Seminar notes: a three-helix minibinder and the arginine it has to face

One arginine stands out at this site. It sits near the start of a helix on the target's surface, long and positively charged, with an aspartate right beside it and greasy side chains a turn further on. Anything that docks here has to decide what to put opposite that charge. The target is a DUF1330 domain-containing protein from Pseudomonadota, and the binder is a 63-residue minibinder built from three helices.

Target sequence: MSIEPTDEQLAALVERDGGGPINMLNLLKFKDLATYPDGSDADLSGRDAYLRYGVKVAELIAALGGAFVFSSEANTLVVGQSDLDWDMVVIVNYPSVQAFLEMTESQAYQDLYVHREAGLESQILLQC
Starting binder sequence: SEEEKEEELERLLVNMQAMKNMFFGEEGAAERRLSNPAAREPLEEFLEFLERQMEKFEEKFGQ

Predicted starting complex, target first:
């Protein structure tokens, strides 16, 4: 499943960095049910498992000066093709590429990662 | 400043809207939380986060 950046994608993000604020467009697809490594919470929806991560990451984003810009259920694909019926669209503003990377490398973020893995089926993350 | 206060309030409101959509945007959200106590946990944590944000706002900008 594609929920991790490749080394090439991270290198491109850093190389193309203009030094100013960025927006991160997220398309999110949740699992039907959570898949924690120890089998716990097997009747929890993937979306609710993801929300354990999401609530805490929202705190991290606020602390570094970032903010949510937009969110909505993903409803109708009007043009284009996609193998997935995406569940949500979220746009988050960060003060810089560096702020985003420092957050994702932090221990606080890494401690939440198990919930993201348990709940998230797929993601597109597009830097704008 | 007044401009900083307005910007902070807007960020809080957008964050509230984003999390509201994640918690309540899909069909069956209420039923899911009625049937599984673990599903309520992230919502309770979100409410605690909101309380902390409101406290920080009040400390920075007063009443």
């Amino acid at each position: 499943m594609s929920i991790e950046p490749t080394d090439e994608q991270l290198a491109a993000l850093v190389e193309r960095d203009g030094g100013g604020p960025i927006n991160m467009l997220n398309l999110l697809k949740f699992k039907d049910l959570a898949t924690y490594p120890d089998g716990s919470d097997a009747d929890l929806s993937g979306r609710d498992a993801y929300l354990r991560y999401g609530v805490k990451v929202a705190e991290l984003i606020a602390a570094l000066g970032g903010a949510f810009v937009f969110s909505s259920e993903a409803n109708t694909l009007v043009v284009g093709q996609s193998d997935l019926d995406w569940d949500m669209v979220v746009i988050v503003n960060y003060p810089s590429v560096q702020a985003f990377l420092e957050m994702t490398e932090s221990q606080a973020y890494q401690d939440l990662y198990v919930h993201r893995e348990a709940g998230l089926e797929s993601q597109i993350l597009l830097q704008c | 400043s007044e401009e900083e206060k307005e910007e902070e309030l807007e960020r809080l409101l957008v964050n509230m809207q984003a999390m509201k959509n994640m918690f309540f945007g899909e069909e069956g959200a209420a039923e899911r939380r009625l049937s599984n106590p673990a599903a309520r946990e992230p919502l309770e944590e979100f409410l605690e986060f909101l309380e902390r944000q409101m406290e920080k706002f009040e400390e920075k900008f007063g009443q």

The arginine is Arg47 of the target. Its helix continues through Asp48, Tyr50, Leu51, Val55, Ala58 and Glu59, and next to it runs a strand with Ala67, Phe68, Phe70 and Ser71. Every structure and every binding outcome in this talk comes from computation; none has been measured. Each candidate is built on the template, the best design up to that point, and replaces it only if its prediction is better. The starting design is the first template, and its modelled pose is too uncertain to read contacts from.

The first candidate carries two changes in helix 1 of the binder, V14S and N15T. The predicted effect is positive. With no trustworthy earlier pose, only the new contacts can be described: the Ser14 side chain hydrogen-bonds to the backbone of the target's Phe68, and Thr15 rests against the same residue. Small hydroxyl side chains probably suit a strand that offers both polar backbone and an aromatic ring. The pair becomes the template, though we can't divide the credit.

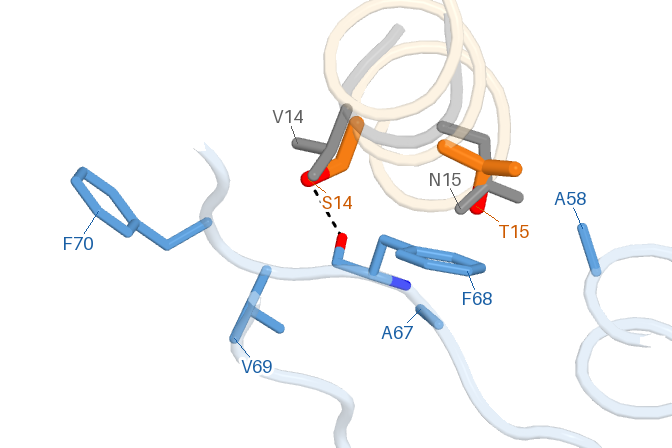
V14S and N15T beside the target's Ala58, Ala67, Phe68, Val69 and Phe70; old side chains are gray, new ones orange and target residues blue. Dashes in these pictures mark polar contacts in a single prediction; a bond that most other predictions lack is treated as absent in the text.

Next come M22V, in helix 1, and E26Q, in the loop that follows. This time the predicted effect is negative. In the template, Met22 lies against the target's Tyr50, Leu51 and Met88, and its backbone hydrogen-bonds to Arg47, while Glu26 forms a salt bridge with Arg47. The candidate has no reliable pose to compare. A shorter side chain and a lost negative charge could both hurt, but the two changes come together. The template stays.

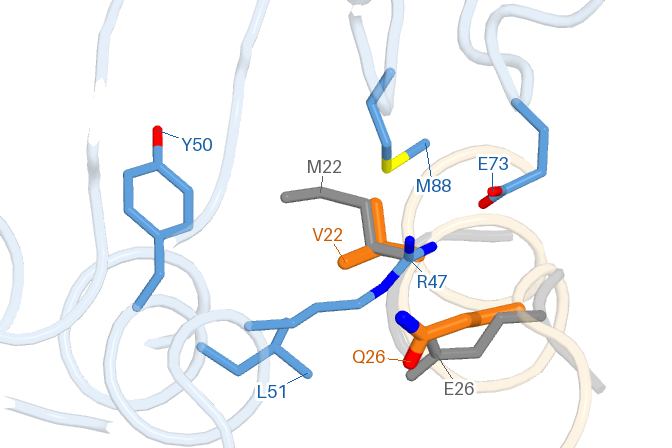
M22V and E26Q near the target's Arg47, Tyr50, Leu51, Glu73 and Met88.

Now two changes in helix 3 of the binder, R40L and P42T. The predicted effect is positive, and both are carried forward. Residue 40 has no lasting contact before or after. Pro42 leans on the target's Leu51 and Arg52; Thr42 only grazes Asp48 and Arg52. Elsewhere, the binder's Arg11 gains side-chain hydrogen bonds to the Gly65 backbone and to Asn93, while Glu41 loses its salt bridge with the target's Arg52. The changed residues themselves don't explain the gain.

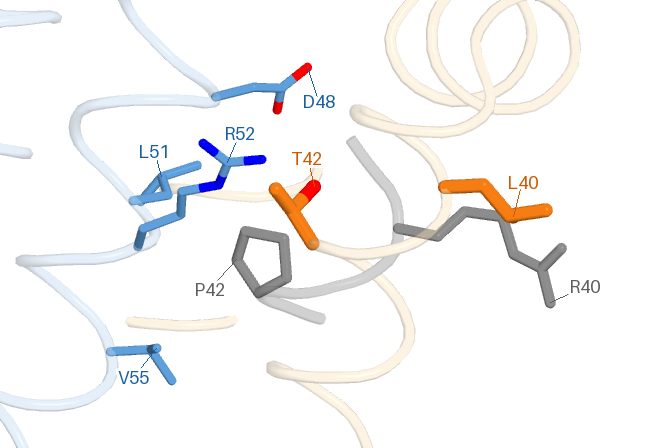
P42T and R40L near the target's Asp48, Leu51, Arg52 and Val55.

The fourth candidate makes one change, E6R, early in helix 1. The predicted effect is neutral, so the template stands. Neither side chain touches the target, which probably explains why reversing the charge matters so little. Some contacts do shift elsewhere: Arg11 loses its hydrogen bonds to Gly65 and Asn93, while Met22 reaches Phe68.

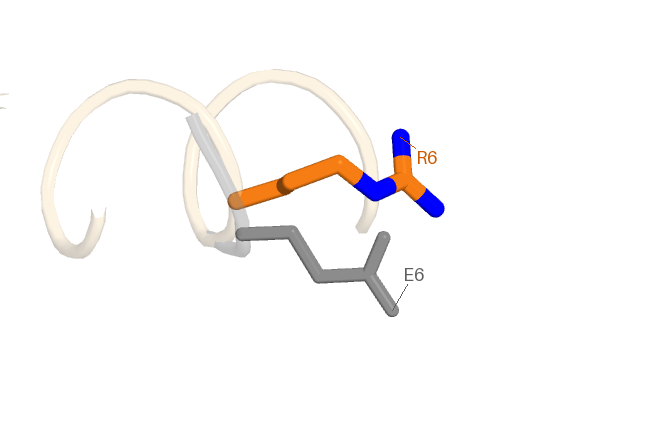
E6R, with no target residue close enough to be drawn.

Staying with helix 3, we take A38G together with E45K. For this pair the predicted effect is negative. Ala38 lightly touches the target's Asp41, Leu44 and Arg52, and Gly38 keeps only the touch on Leu44. Glu45 sits lightly by Arg52 and Val55; Lys45 keeps only Val55. Putting a positive charge near the target's Arg52 may count against the candidate, but the glycine could matter as well. The template is unchanged.

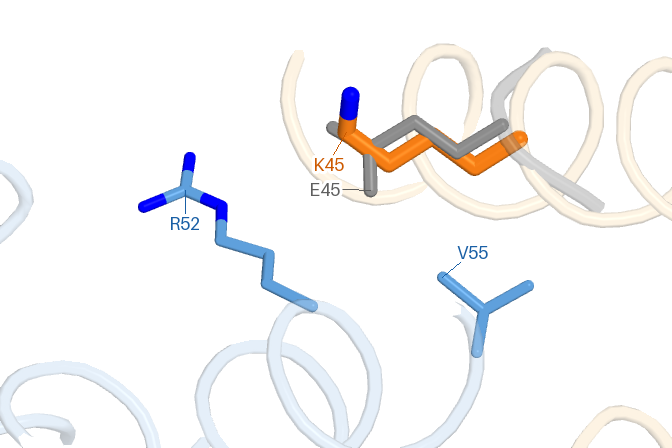
E45K near the target's Arg52 and Val55.

The next pair is R11Y in helix 1 and F49H in helix 3. The predicted effect is strongly negative. Tyr11 keeps the contact with the target's Ala67 but loses the arginine's hydrogen bonds to the Gly65 backbone and Asn93. Phe49 covers Val55, Ala58 and Glu59, whereas His49 touches only Glu59. Histidine is smaller and more polar than phenylalanine, so it likely covers this greasy patch less well. How much each change costs stays open, and the template holds.

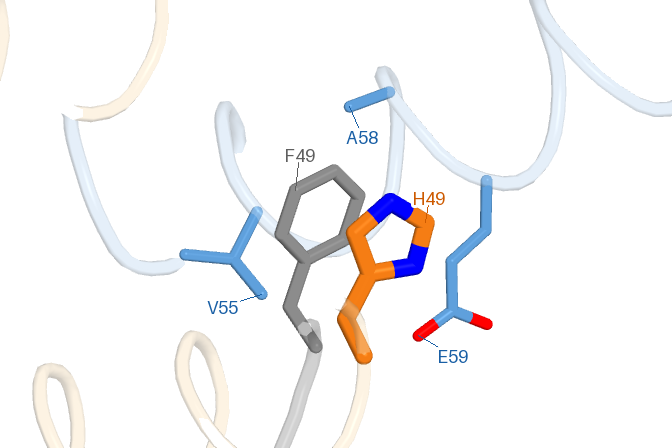
F49H near the target's Val55, Ala58 and Glu59.

Then a single change in the loop after helix 1, E27P. The predicted effect is neutral. Like residue 6, residue 27 has no lasting contact with the target in either form, which fits a small consequence. Arg11 again gives up its hydrogen bonds, and Phe49 moves off Val55, while Ala18 gains a backbone hydrogen bond to Ser71. The template remains as it was.

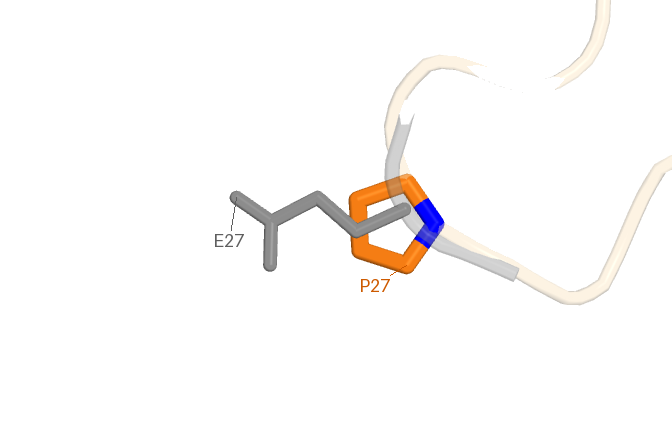
E27P, with no target residue close enough to be drawn.

Here is another look at position 11, R11Q, joined by R52Y in helix 3. The predicted effect is negative. Gln11 still sits against the target's Ala67 but makes neither of the arginine's hydrogen bonds. At position 52, the binder's arginine forms a salt bridge with the target's Glu59, and tyrosine makes no lasting contact. An uncharged side chain can't replace that ion pair, which is a likely part of the cost. The template doesn't move.

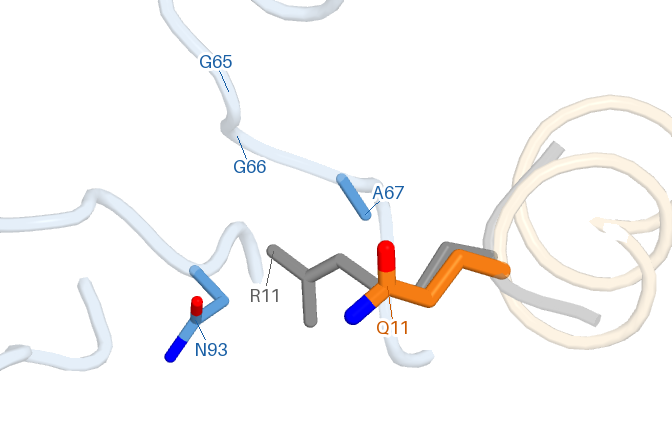
R11Q near the target's Gly65, Gly66, Ala67 and Asn93.

L12I in helix 1 and F61W near the end of helix 3 come as a pair. The predicted effect is positive, and the template now includes both. Neither position touches the target before or after. Elsewhere, Thr15 gains a backbone-to-backbone hydrogen bond with Phe68 and Ala18 settles on Phe70, while Arg11 loses its hydrogen bonds. Perhaps the changes act through the binder's own packing, but the contacts can't show that.

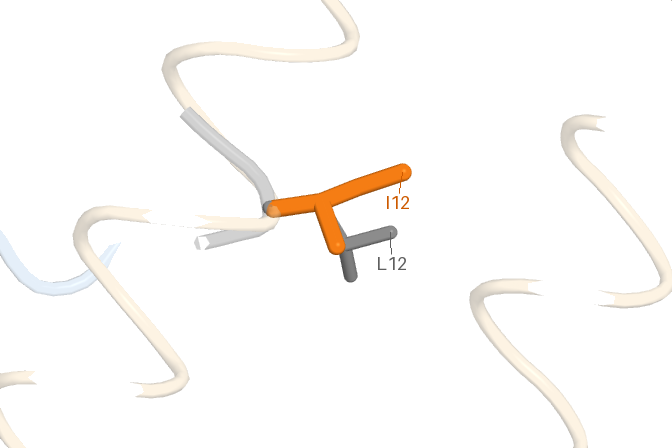
L12I, with no target residue close enough to be drawn.

The following candidate has G25A at the end of helix 1 and E45D in helix 3. The predicted effect is negative. Gly25 skims the target's Arg47 and Glu73; Ala25 sits more firmly on Glu73. Asp45 keeps the same light touches on Val55 and the target's Lys56 that Glu45 has, and the same charge. The binder's Arg32 even gains a salt bridge with Asp48. These contacts don't explain the drop, and the template stays.

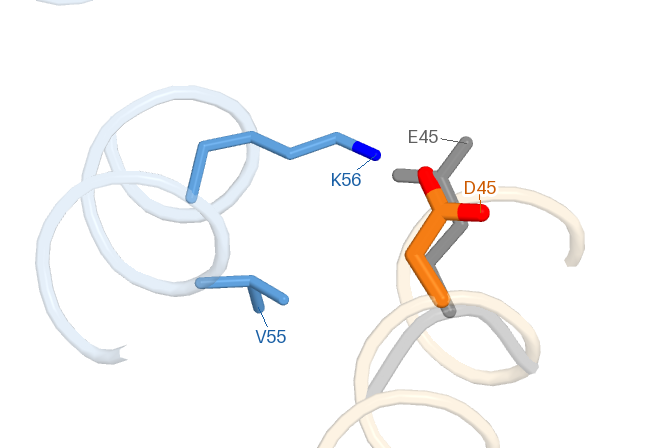
E45D near the target's Val55 and Lys56.

Back to the residue facing Arg47: E26W, together with R52A. The predicted effect is negative. Trp26 still covers Arg47 and adds contact with the target's Glu73, but the salt bridge to Arg47 is gone. Ala52 reaches nothing, so the ion pair with Glu59 goes too. Losing two charge pairs is a reasonable explanation, though the candidate can't rank them. We keep the template.

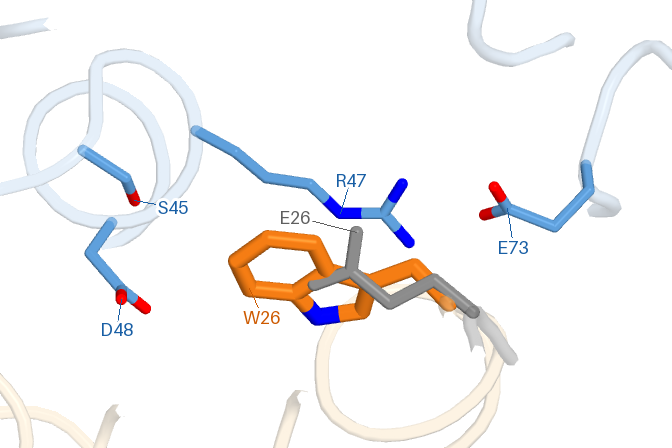
E26W near the target's Ser45, Arg47, Asp48 and Glu73.

Position 52 returns as R52W, alongside A39N, also in helix 3. The predicted effect is negative. Asn39 keeps its contact with the target's Asp48 and adds a hydrogen bond to it. Trp52 lies over Glu59, Ala62 and Ala63, but without a salt bridge. So there is more surface contact and one charge pair fewer, and the lost pair may weigh more. The template is the same as before.

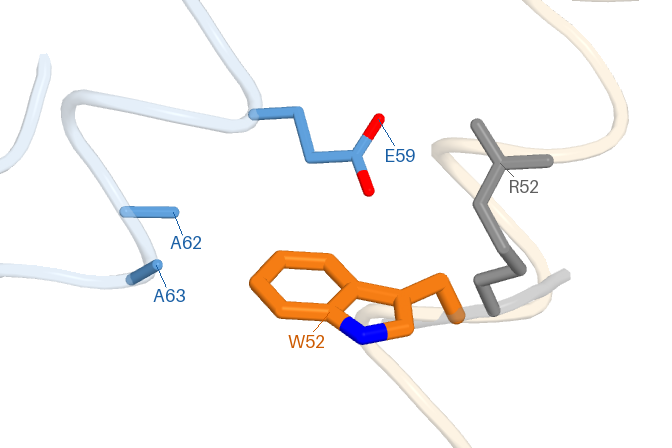
R52W near the target's Glu59, Ala62 and Ala63.

A single change in helix 2 follows, R33Y. The predicted effect is positive, and with nothing else altered, the credit belongs to this change. Arg33 pairs with the target's Asp48 but also sits close to Arg47, positive beside positive. Tyr33 only brushes Asp48 and Leu51, while neighboring Arg32 takes up the salt bridge with Asp48. Easing the repulsion near Arg47 is a plausible reason. Tyr33 joins the template.

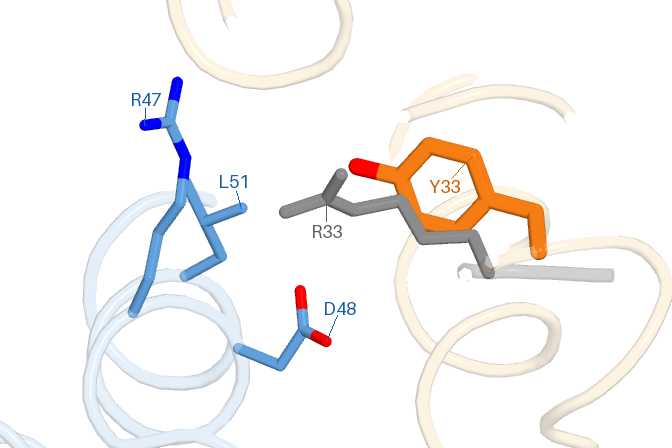
R33Y near the target's Arg47, Asp48 and Leu51.

E6R appears again, now with M19L in helix 1. The predicted effect is negative. Position 6 is still clear of the target. Met19 touches the target's Val55, Ala58 and Phe68; Leu19 loses Val55. Leucine is shorter, which may leave that spot less well filled. The template is kept.

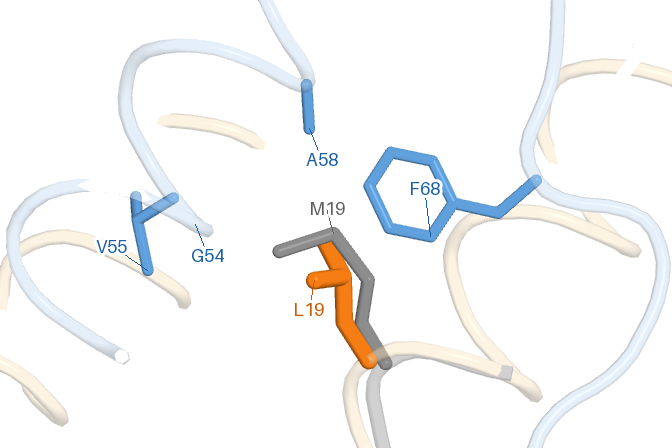
M19L near the target's Gly54, Val55, Ala58 and Phe68.

The same M19L now comes with M54F in helix 3. The predicted effect is neutral. Leu19 touches only Phe68 here, fewer residues than in the previous candidate, yet the prediction holds level. Residue 54 makes no lasting contact in either form. The contacts don't explain why the two candidates differ, so leucine at 19 can't be called harmful in itself. The template stays put.

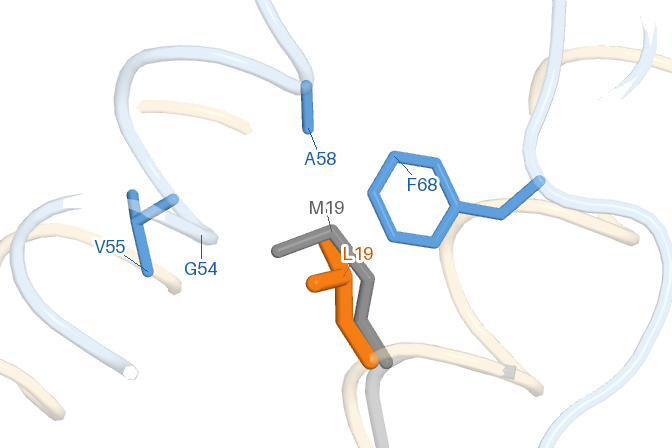
M19L near the target's Gly54, Val55, Ala58 and Phe68.

N21W in helix 1 is paired with F46M in helix 3. The predicted effect is negative. The Asn21 side chain hydrogen-bonds to the Ser71 backbone; Trp21 still touches Ser71 but loses that bond. Met46 gains a firmer hold on the target's Val55. Meanwhile Thr15 loses its backbone bond to Phe68, and Ala18 leaves Phe70. The bulky tryptophan may crowd the strand, though F46M can't be cleared. The template is retained.

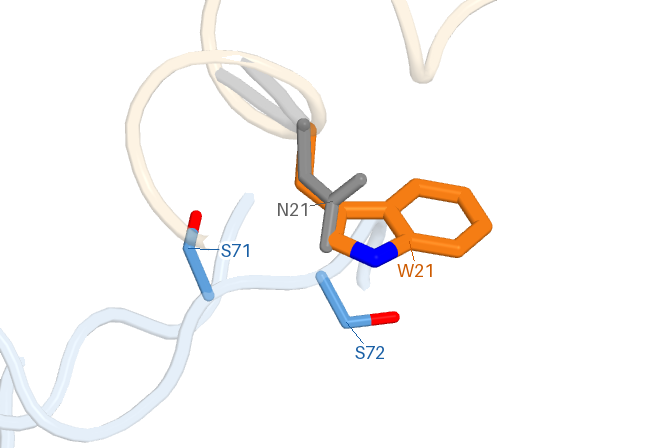
N21W near the target's Ser71 and Ser72.

Another pair joins helix 2 and helix 3: R32L and F49N. The predicted effect is strongly negative. Leu32 loses the salt bridge with Asp48 and only grazes it, and Asn49 keeps Glu59 but gives up Ala58. Tyr33 gains a hydrogen bond to Asp48, yet Thr15 loses its hydrogen bonds to Phe68. A missing charge and a smaller, polar side chain on a greasy patch both fit the result. The template carries through.

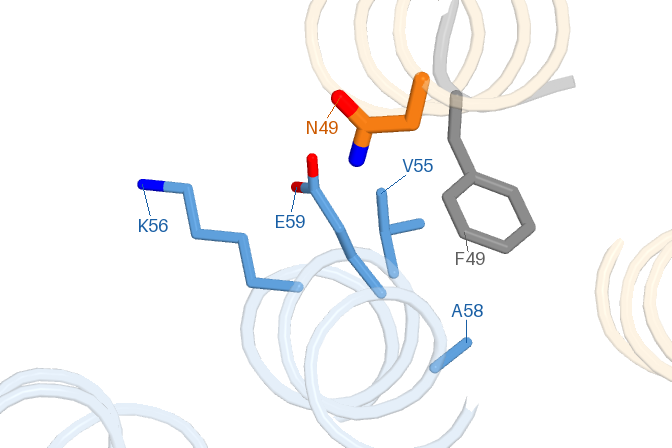
F49N near the target's Val55, Lys56, Ala58 and Glu59.

The overall best is therefore the R33Y candidate, which also carries V14S, N15T, R40L, P42T, L12I and F61W. Its predicted effect relative to the starting design is strongly positive, and its modelled interface is confident.

Final binder sequence: SEEEKEEELERILSTMQAMKNMFFGEEGAAERYLSNPAALETLEEFLEFLERQMEKFEEKWGQ

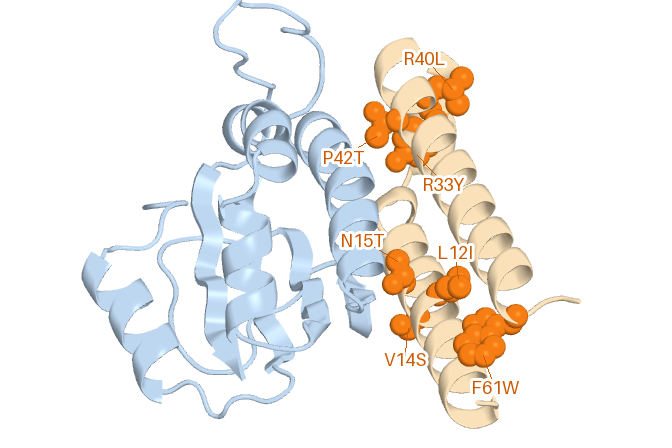
The whole final complex, with the target pale blue, the binder pale orange and the side chains that differ from the start shown as orange spheres.

So what does this target want from a binder? Along helix 1, the predictions favor small hydroxyl residues at 14 and 15 against Phe68, asparagine at 21 for the Ser71 backbone, and a long greasy side chain at 22 reaching Leu51, Phe68 and Met88. Methionine at 19 fits well, with leucine unsettled. Arginine at 11 does better than the tyrosine or glutamine candidates, though both carried a second change.

Charge needs placing with care. The predictions favor a negative residue at 26 facing Arg47, and positive ones at 32 for Asp48 and at 52 for Glu59. Three replacements at 52 and two at 26 all came out worse, always in company. At 33, tyrosine is preferred to a second arginine crowding Arg47, and that is the cleanest lesson here.

In helix 3, keep a large aromatic at 49 over Ala58; both polar replacements sat in the two worst candidates. Avoid trading ion pairs for bulk, and be wary of changes at 45, where the reason remains unclear. Positions 6 and 27, clear of the target, look tolerant.